Side-chain requirements for a minibinder against a fibronectin type-III domain of pikachurin

The site considered here, on a fibronectin type-III domain of human pikachurin, posed a problem of mixed chemistry. Its strands and adjoining loops presented aliphatic and aromatic side chains among polar residues and exposed backbone groups. A binder had to cover the nonpolar surface while compensating any polar groups that it removed from water.

The target sequence was: PPLDIKLGALNCTAFSIQWKMPRHPGSPILGYTVFYSEVGADKSLQEQLHSVPLSRDIPTTEEVIGDLKPGTEYRVSIAAYSQAGKGRLSSPRHVTTLSQ

The starting design, a helical minibinder of 93 residues, was: SMARLFRALERVAQEPEARPYVDGIIRAFFALNHGPELDLTEQSTDRLEQMERALRFMLRKKRGRFSKKQVRRLERLLRMVRRELRRIAAAAQ

The predicted pose of the binder on its target:
Amino acid sequence: PPLDIKLGALNCTAFSIQWKMPRHPGSPILGYTVFYSEVGADKSLQEQLHSVPLSRDIPTTEEVIGDLKPGTEYRVSIAAYSQAGKGRLSSPRHVTTLSQ
Amino acid sequence: SMARLFRALERVAQEPEARPYVDGIIRAFFALNHGPELDLTEQSTDRLEQMERALRFMLRKKRGRFSKKQVRRLERLLRMVRRELRRIAAAAQ
């Protein structure tokens, strides 16, 4: 799984997530997918995703997830994708968007 | 454009009926982003089959989800995936 995950509220409709590449990916990484859902919602029906292709230049791994509800807690996980397939999903972490 | 297609793929992946196909849709996303030159010969049979099933699912219910140009891009990728699967099956003889 991606390492050293850092989540932070960016504003009332967005959070940011930073991470590091997995230590032993086994195959070259193609990119990452962030999975998130509102805490308390049925995960199977309301889980959303955002895919991030790998940048060639610097292994900076950061993304902003927007279009979210204000003052709302989200459960967030991330997995790396390689030619070998989906990597292990990170342990879920929580972030709460700012209130209006 | 490709940005619109990527957003459409993400929207489809979030639908409840797409749940069995999410990994295949995500792999199709990366294949399309990387370009049609993504080396499918480096993909396992399982991953190619995941992608093939996801592409069939998306094309089966394309109305209202994809433009004609987007459908053509998805169909092109599907043909490439199927070609590689046939090559693998023939080589296993």

All structures and outcomes described here were computed, and none was measured. Each trial altered the current lead, initially the starting design, and was judged against it.

1. For the Glu10Ser+Asp39Thr variant, predicted affinity fell. In the binder's first helix, Glu10 had rested against target Leu49 and hydrogen-bonded to the backbone of target Ser51, whereas Asp39 had only grazed target Gln83. The variant could not be placed reliably and was dropped. Serine may have been too short to reach the strand, although the two changes were not separated.

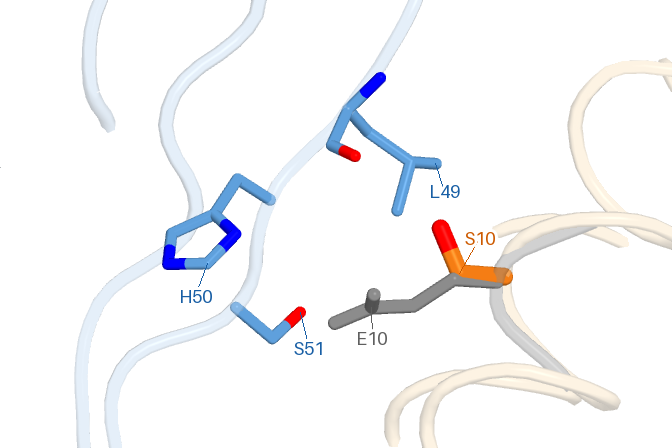
Glu10Ser overlaid on the earlier pose, with the old side chain in gray, the new one in orange and target Leu49, His50 and Ser51 in blue. In every panel, a dashed line is a polar contact in that particular model; the discussion ignores those that don't recur across predictions.

2. Gln14Asn was predicted to make the design bind better. Asparagine preserved the contact with target Gln48 and the hydrogen bond to the backbone of target Leu49, while binder Glu10 shifted its packing from Leu49 to target His50 and hydrogen-bonded to it. The shorter amide perhaps seated the helix more favorably. This variant became the current lead.

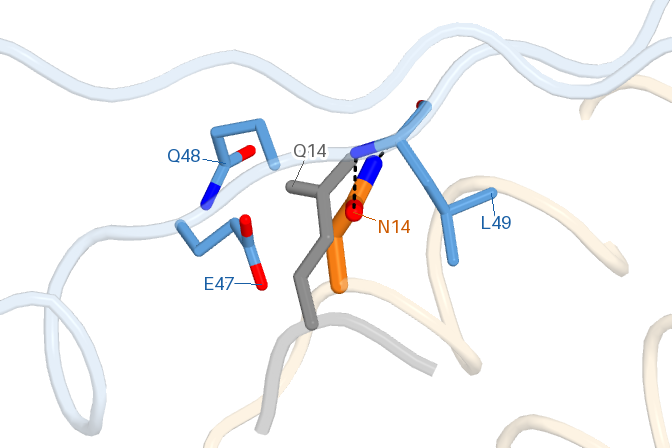
Gln14Asn beside target Glu47, Gln48 and Leu49.

3. Ile26Pro weakened the computed affinity. Ile26, in the binder's second helix, had lain against target Thr33, Leu49 and Tyr81, and no dependable pose emerged with proline. Lacking an amide hydrogen, proline probably disturbed the helix as well as removing nonpolar bulk. Isoleucine was retained.

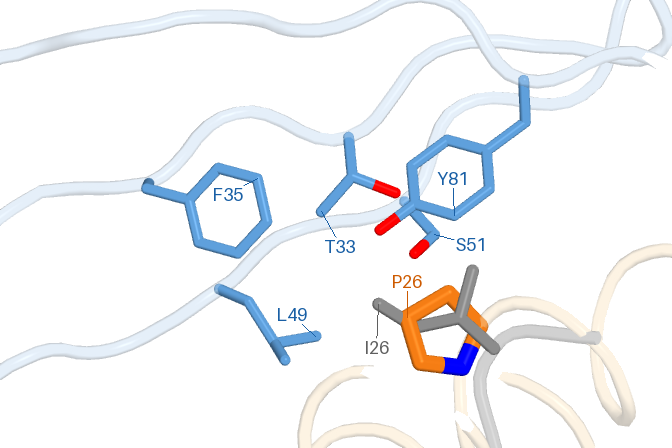
Ile26Pro with target Thr33, Phe35, Leu49 and Tyr81.

4. With Asn14Phe, the binder ranked far below the current lead in predicted binding. Its position on the target was left uncertain, but a phenyl ring could not have reproduced the amide's hydrogen bond to the backbone of target Leu49, and it may have crowded target Gln48. Asparagine stayed.

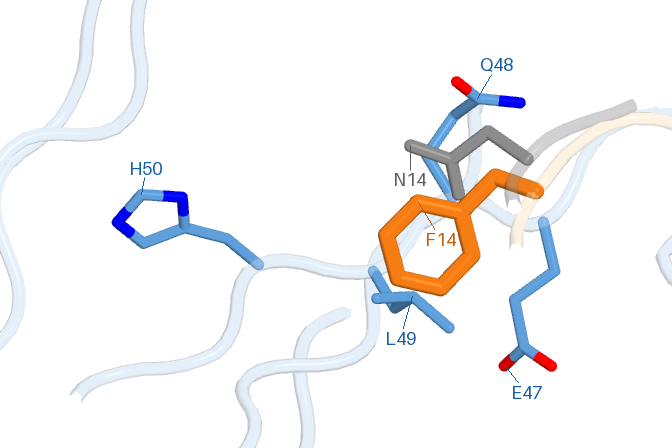
Asn14Phe overlaid on the earlier pose, near target Gln48, Leu49 and His50.

5. For the Phe29Gln+His34Gln variant, predicted affinity rose sharply. In the second helix, Phe29 had covered target Ser51 and Pro53, whereas Gln29 hydrogen-bonded to Ser51. Gln34 still touched target Leu30 but lacked the histidine's bond to its backbone. Binder Phe6 now met Ser51 and Pro53, and binder Arg7 bonded to target His50. An amide plausibly suited the serine hydroxyl better than a ring did, but neither change could be credited alone. Both were carried forward.

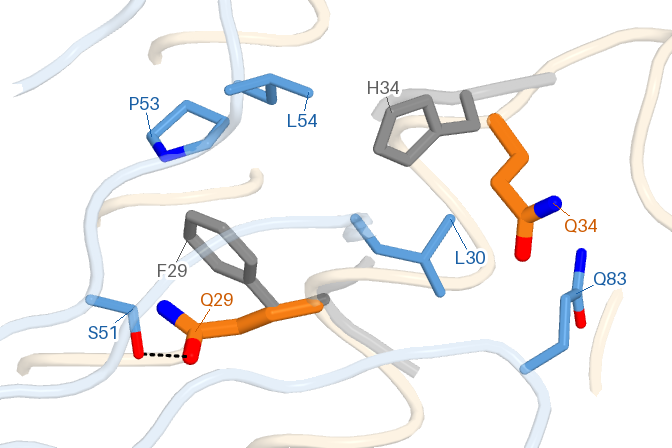
Phe29Gln+His34Gln with target Leu30, Ser51 and Pro53.

6. Glu42His made no appreciable difference to modelled binding. This loop glutamate had only brushed target Gln83, and histidine found no lasting partner, so little seemed to be lost or gained. The current lead stood.

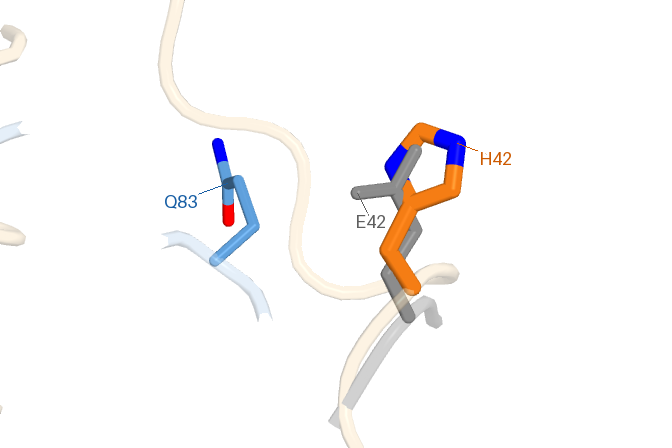
Glu42His near target Gln83.

7. Asn14Leu+Ile26Trp greatly weakened predicted affinity. Binder Asn14 had hydrogen-bonded to target Gln48 and Leu49, and Ile26 had fitted against target Thr33, Phe35, Leu49 and Tyr81. Loss of the amide, the bulk of the indole, or both may have been responsible, since no trustworthy pose was available to distinguish them. The pair was discarded.

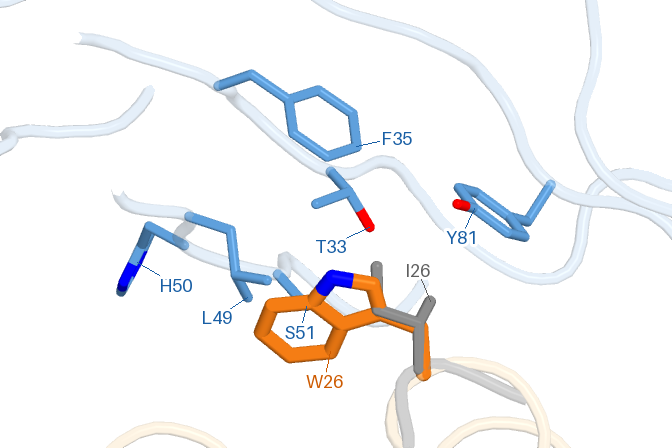
Ile26Trp overlaid on the earlier pose, with target Thr33, Phe35, Leu49 and Tyr81.

8. With Glu10Phe+Arg27His, the design was expected to bind far less well than the current lead. Glu10 had hydrogen-bonded to target His50 and the backbone of target Ser51, while Arg27 had merely skimmed target Gly85 and Lys86. The variant had no well-defined placement and was set aside. Loss of the carboxylate's bonds seemed the likelier cause, though it was not isolated.

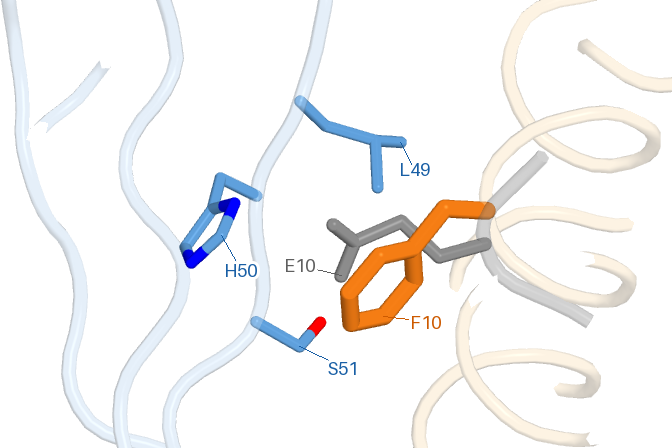
Glu10Phe beside target Leu49, His50 and Ser51.

9. For the Arg27Leu+Arg47Val variant, computed affinity rose. Neither arginine had engaged the target firmly in the current lead. Leu27 now lay against target Tyr81, and Val47, in the third helix, lightly touched the target loop from Gln83 to Gly85. Binder Asp23 gained a salt bridge to target Lys86, and binder Phe30 added contacts with target Tyr32 and Ser51. Nonpolar contact with the tyrosine and less positive charge near the lysine may both have helped. The pair entered the current lead.

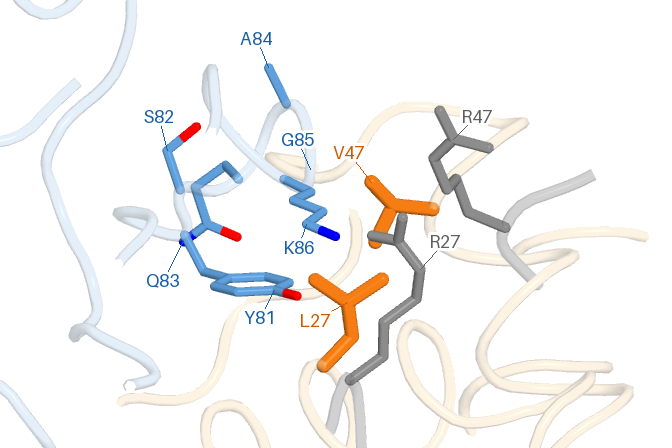
Arg27Leu+Arg47Val with target Tyr81 through Lys86.

10. Asn14His+Ile26Val was predicted to make the design bind worse. Histidine preserved the asparagine's contacts, but valine reached only target Thr33 and Tyr81, losing Phe35 and Leu49. Binder Val22 also left Leu49, and the bonds from binder Arg7 to target Ser51 and from binder Glu10 to target His50 disappeared. An underfilled nonpolar patch was a reasonable explanation, although histidine may have contributed. Neither change was kept.

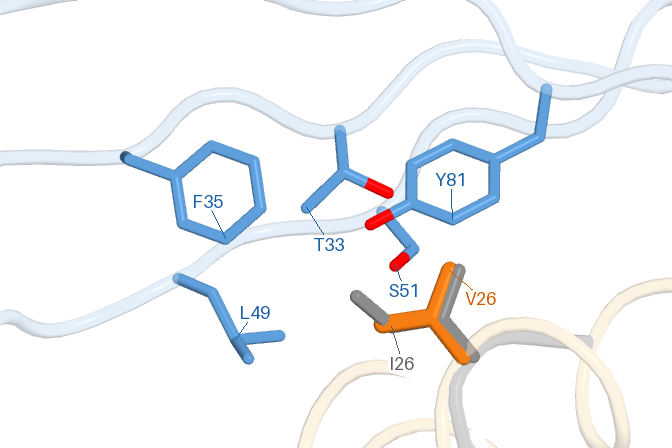
Ile26Val with target Thr33, Phe35, Leu49 and Tyr81.

11. Glu37Arg left predicted affinity essentially as it was. Neither side chain at this loop position held a stable contact with the target, which probably explained why charge reversal was tolerated. Binder Gln34 gained a hydrogen bond to target Gln83 without evident benefit, and the change was not adopted.

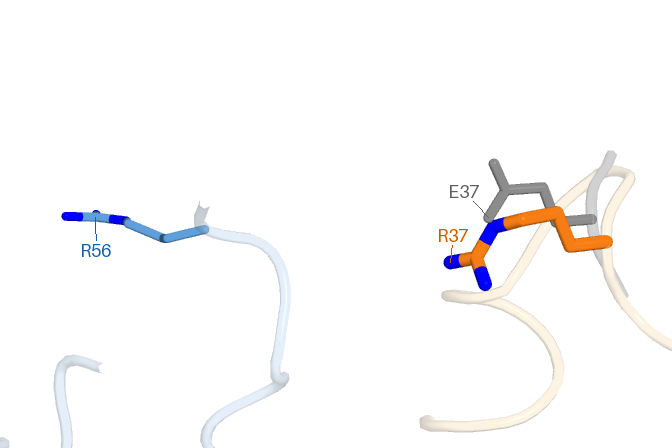
Glu37Arg shown with target Arg56.

12. With Glu10Phe+Asn33Met, the binder ranked far below the current lead in modelled affinity. Met33 touched target Pro53 as asparagine had. Phe10 lay along target Leu49, His50 and Ser51 without the glutamate's hydrogen bonds, and neighboring binder residues Phe6 and Arg7 lost contacts with that strand. This suggested that packing could not replace polar bonding there, though an effect of methionine was not excluded. The pair was rejected.

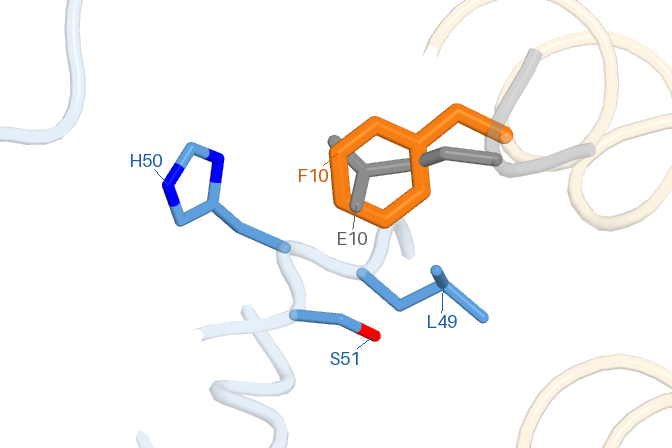
Glu10Phe with target Leu49, His50 and Ser51.

13. For the Leu27Thr+Glu42Lys variant, predicted affinity stayed about level. Threonine made only marginal contact with target Tyr81, while lysine met target Gln83 as glutamate had. The leucine's packing therefore appeared dispensable, unless the two changes offset each other. The current lead was retained.

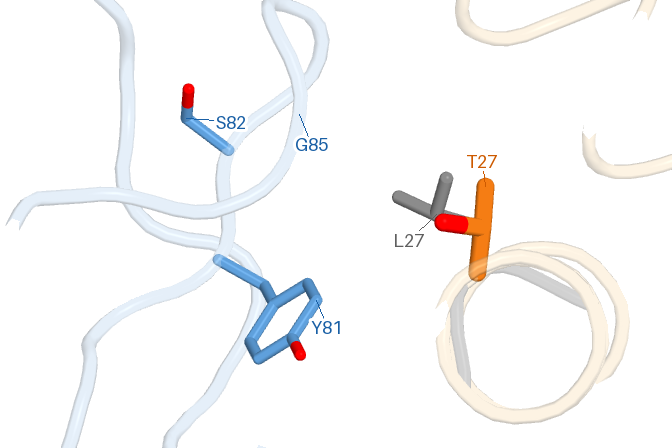
Leu27Thr near target Tyr81, Ser82 and Gly85.

14. Ile26Phe+Gln43His left the design binding much as before in the prediction. Phe26 kept target Thr33, Leu49 and Tyr81 and exchanged Phe35 for Ser51, while loop residue His43 touched target Gln83 without the former hydrogen bond. Binder Glu10 gained a bond to Ser51 as Phe6 and Arg7 lost contact with it. Gains and losses apparently balanced, and neither change was taken up.

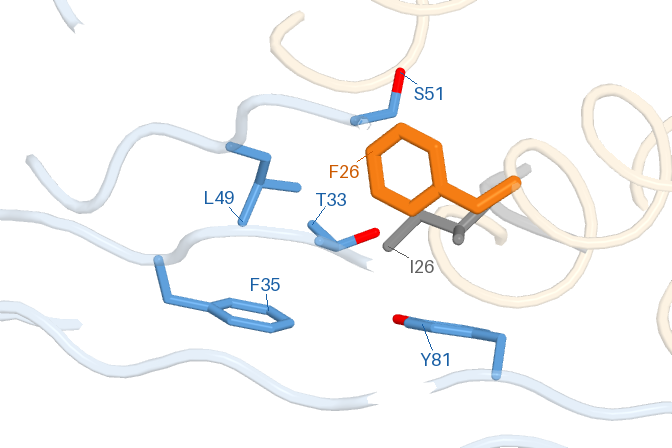
Ile26Phe with target Thr33, Phe35, Leu49, Ser51 and Tyr81.

15. Ile26Met left computed affinity about the same. Methionine reached the same target residues as phenylalanine had, with similar adjustments in the binder's first helix. The patch thus seemed to accept nonpolar side chains of several shapes. Isoleucine remained.

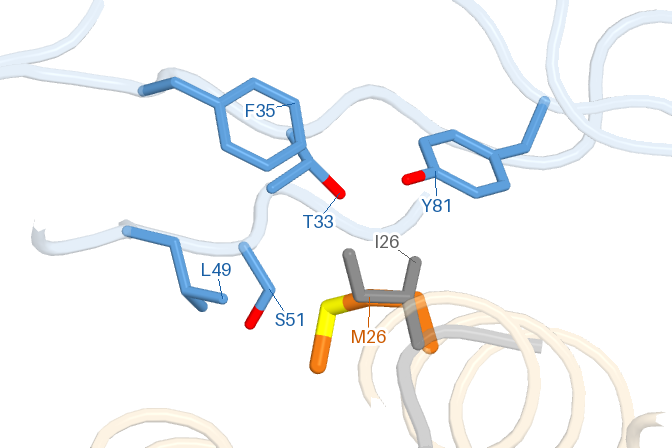
Ile26Met with target Thr33, Phe35, Leu49, Ser51 and Tyr81.

16. With Glu10Lys+Ala13Leu, predicted binding fell far below that of the current lead. Lysine made none of the glutamate's hydrogen bonds and scarcely reached target Leu49 and His50. Ala13 had sat against Leu49, yet the larger leucine only grazed it, and binder Phe6 and Arg7 also lost contacts. Charge reversal, added bulk, or both may have displaced the first helix. The pair was not kept.

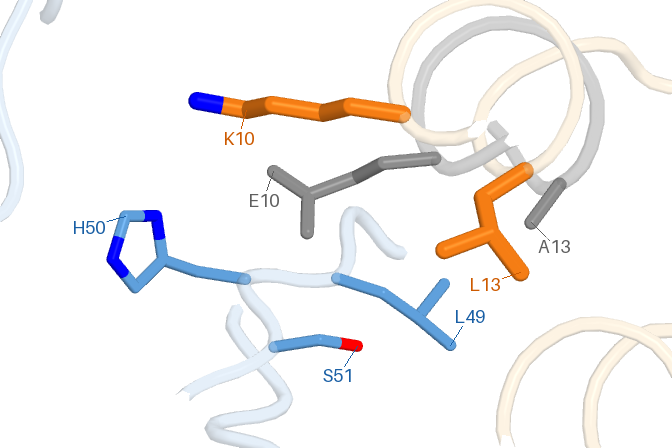
Glu10Lys+Ala13Leu beside target Leu49, His50 and Ser51.

The best design overall was that of trial 9, which carried Gln14Asn+Arg27Leu+Phe29Gln+His34Gln+Arg47Val. Its interface was modelled with confidence, and its predicted binding was far better than that of the start.

Its sequence was: SMARLFRALERVANEPEARPYVDGIILAQFALNQGPELDLTEQSTDVLEQMERALRFMLRKKRGRFSKKQVRRLERLLRMVRRELRRIAAAAQ

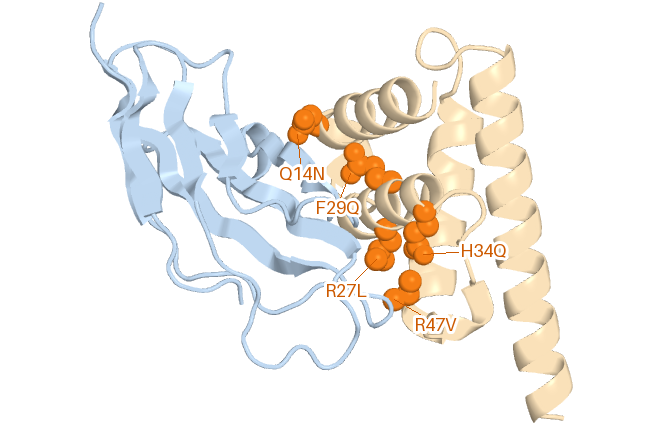
The final complex, with the target in pale blue, the binder in pale orange and side chains differing from the start as orange spheres.

Taken together, the predictions favored hydrogen-bonding side chains along the target strand from Gln48 to Ser51: glutamate at binder position 10, a short amide at 14 and glutamine at 29, the last tested only together with Gln34. Beside these, they favored isoleucine, methionine or phenylalanine at binder position 26, over target Thr33, Leu49 and Tyr81. Binder Phe6, Phe30 and Asp23 supplied further packing and a salt bridge, but were never varied. Uncharged residues at positions 27 and 47 were favored as a pair over arginines, while loop positions 37, 42 and 43 tolerated the substitutions tried. The clearest choices to avoid were proline at 26 and phenylalanine at 14. Every variant that replaced Glu10 also had lower predicted affinity, as did those with leucine at 13, leucine or histidine at 14, or valine or tryptophan at 26, although each of these carried a second change.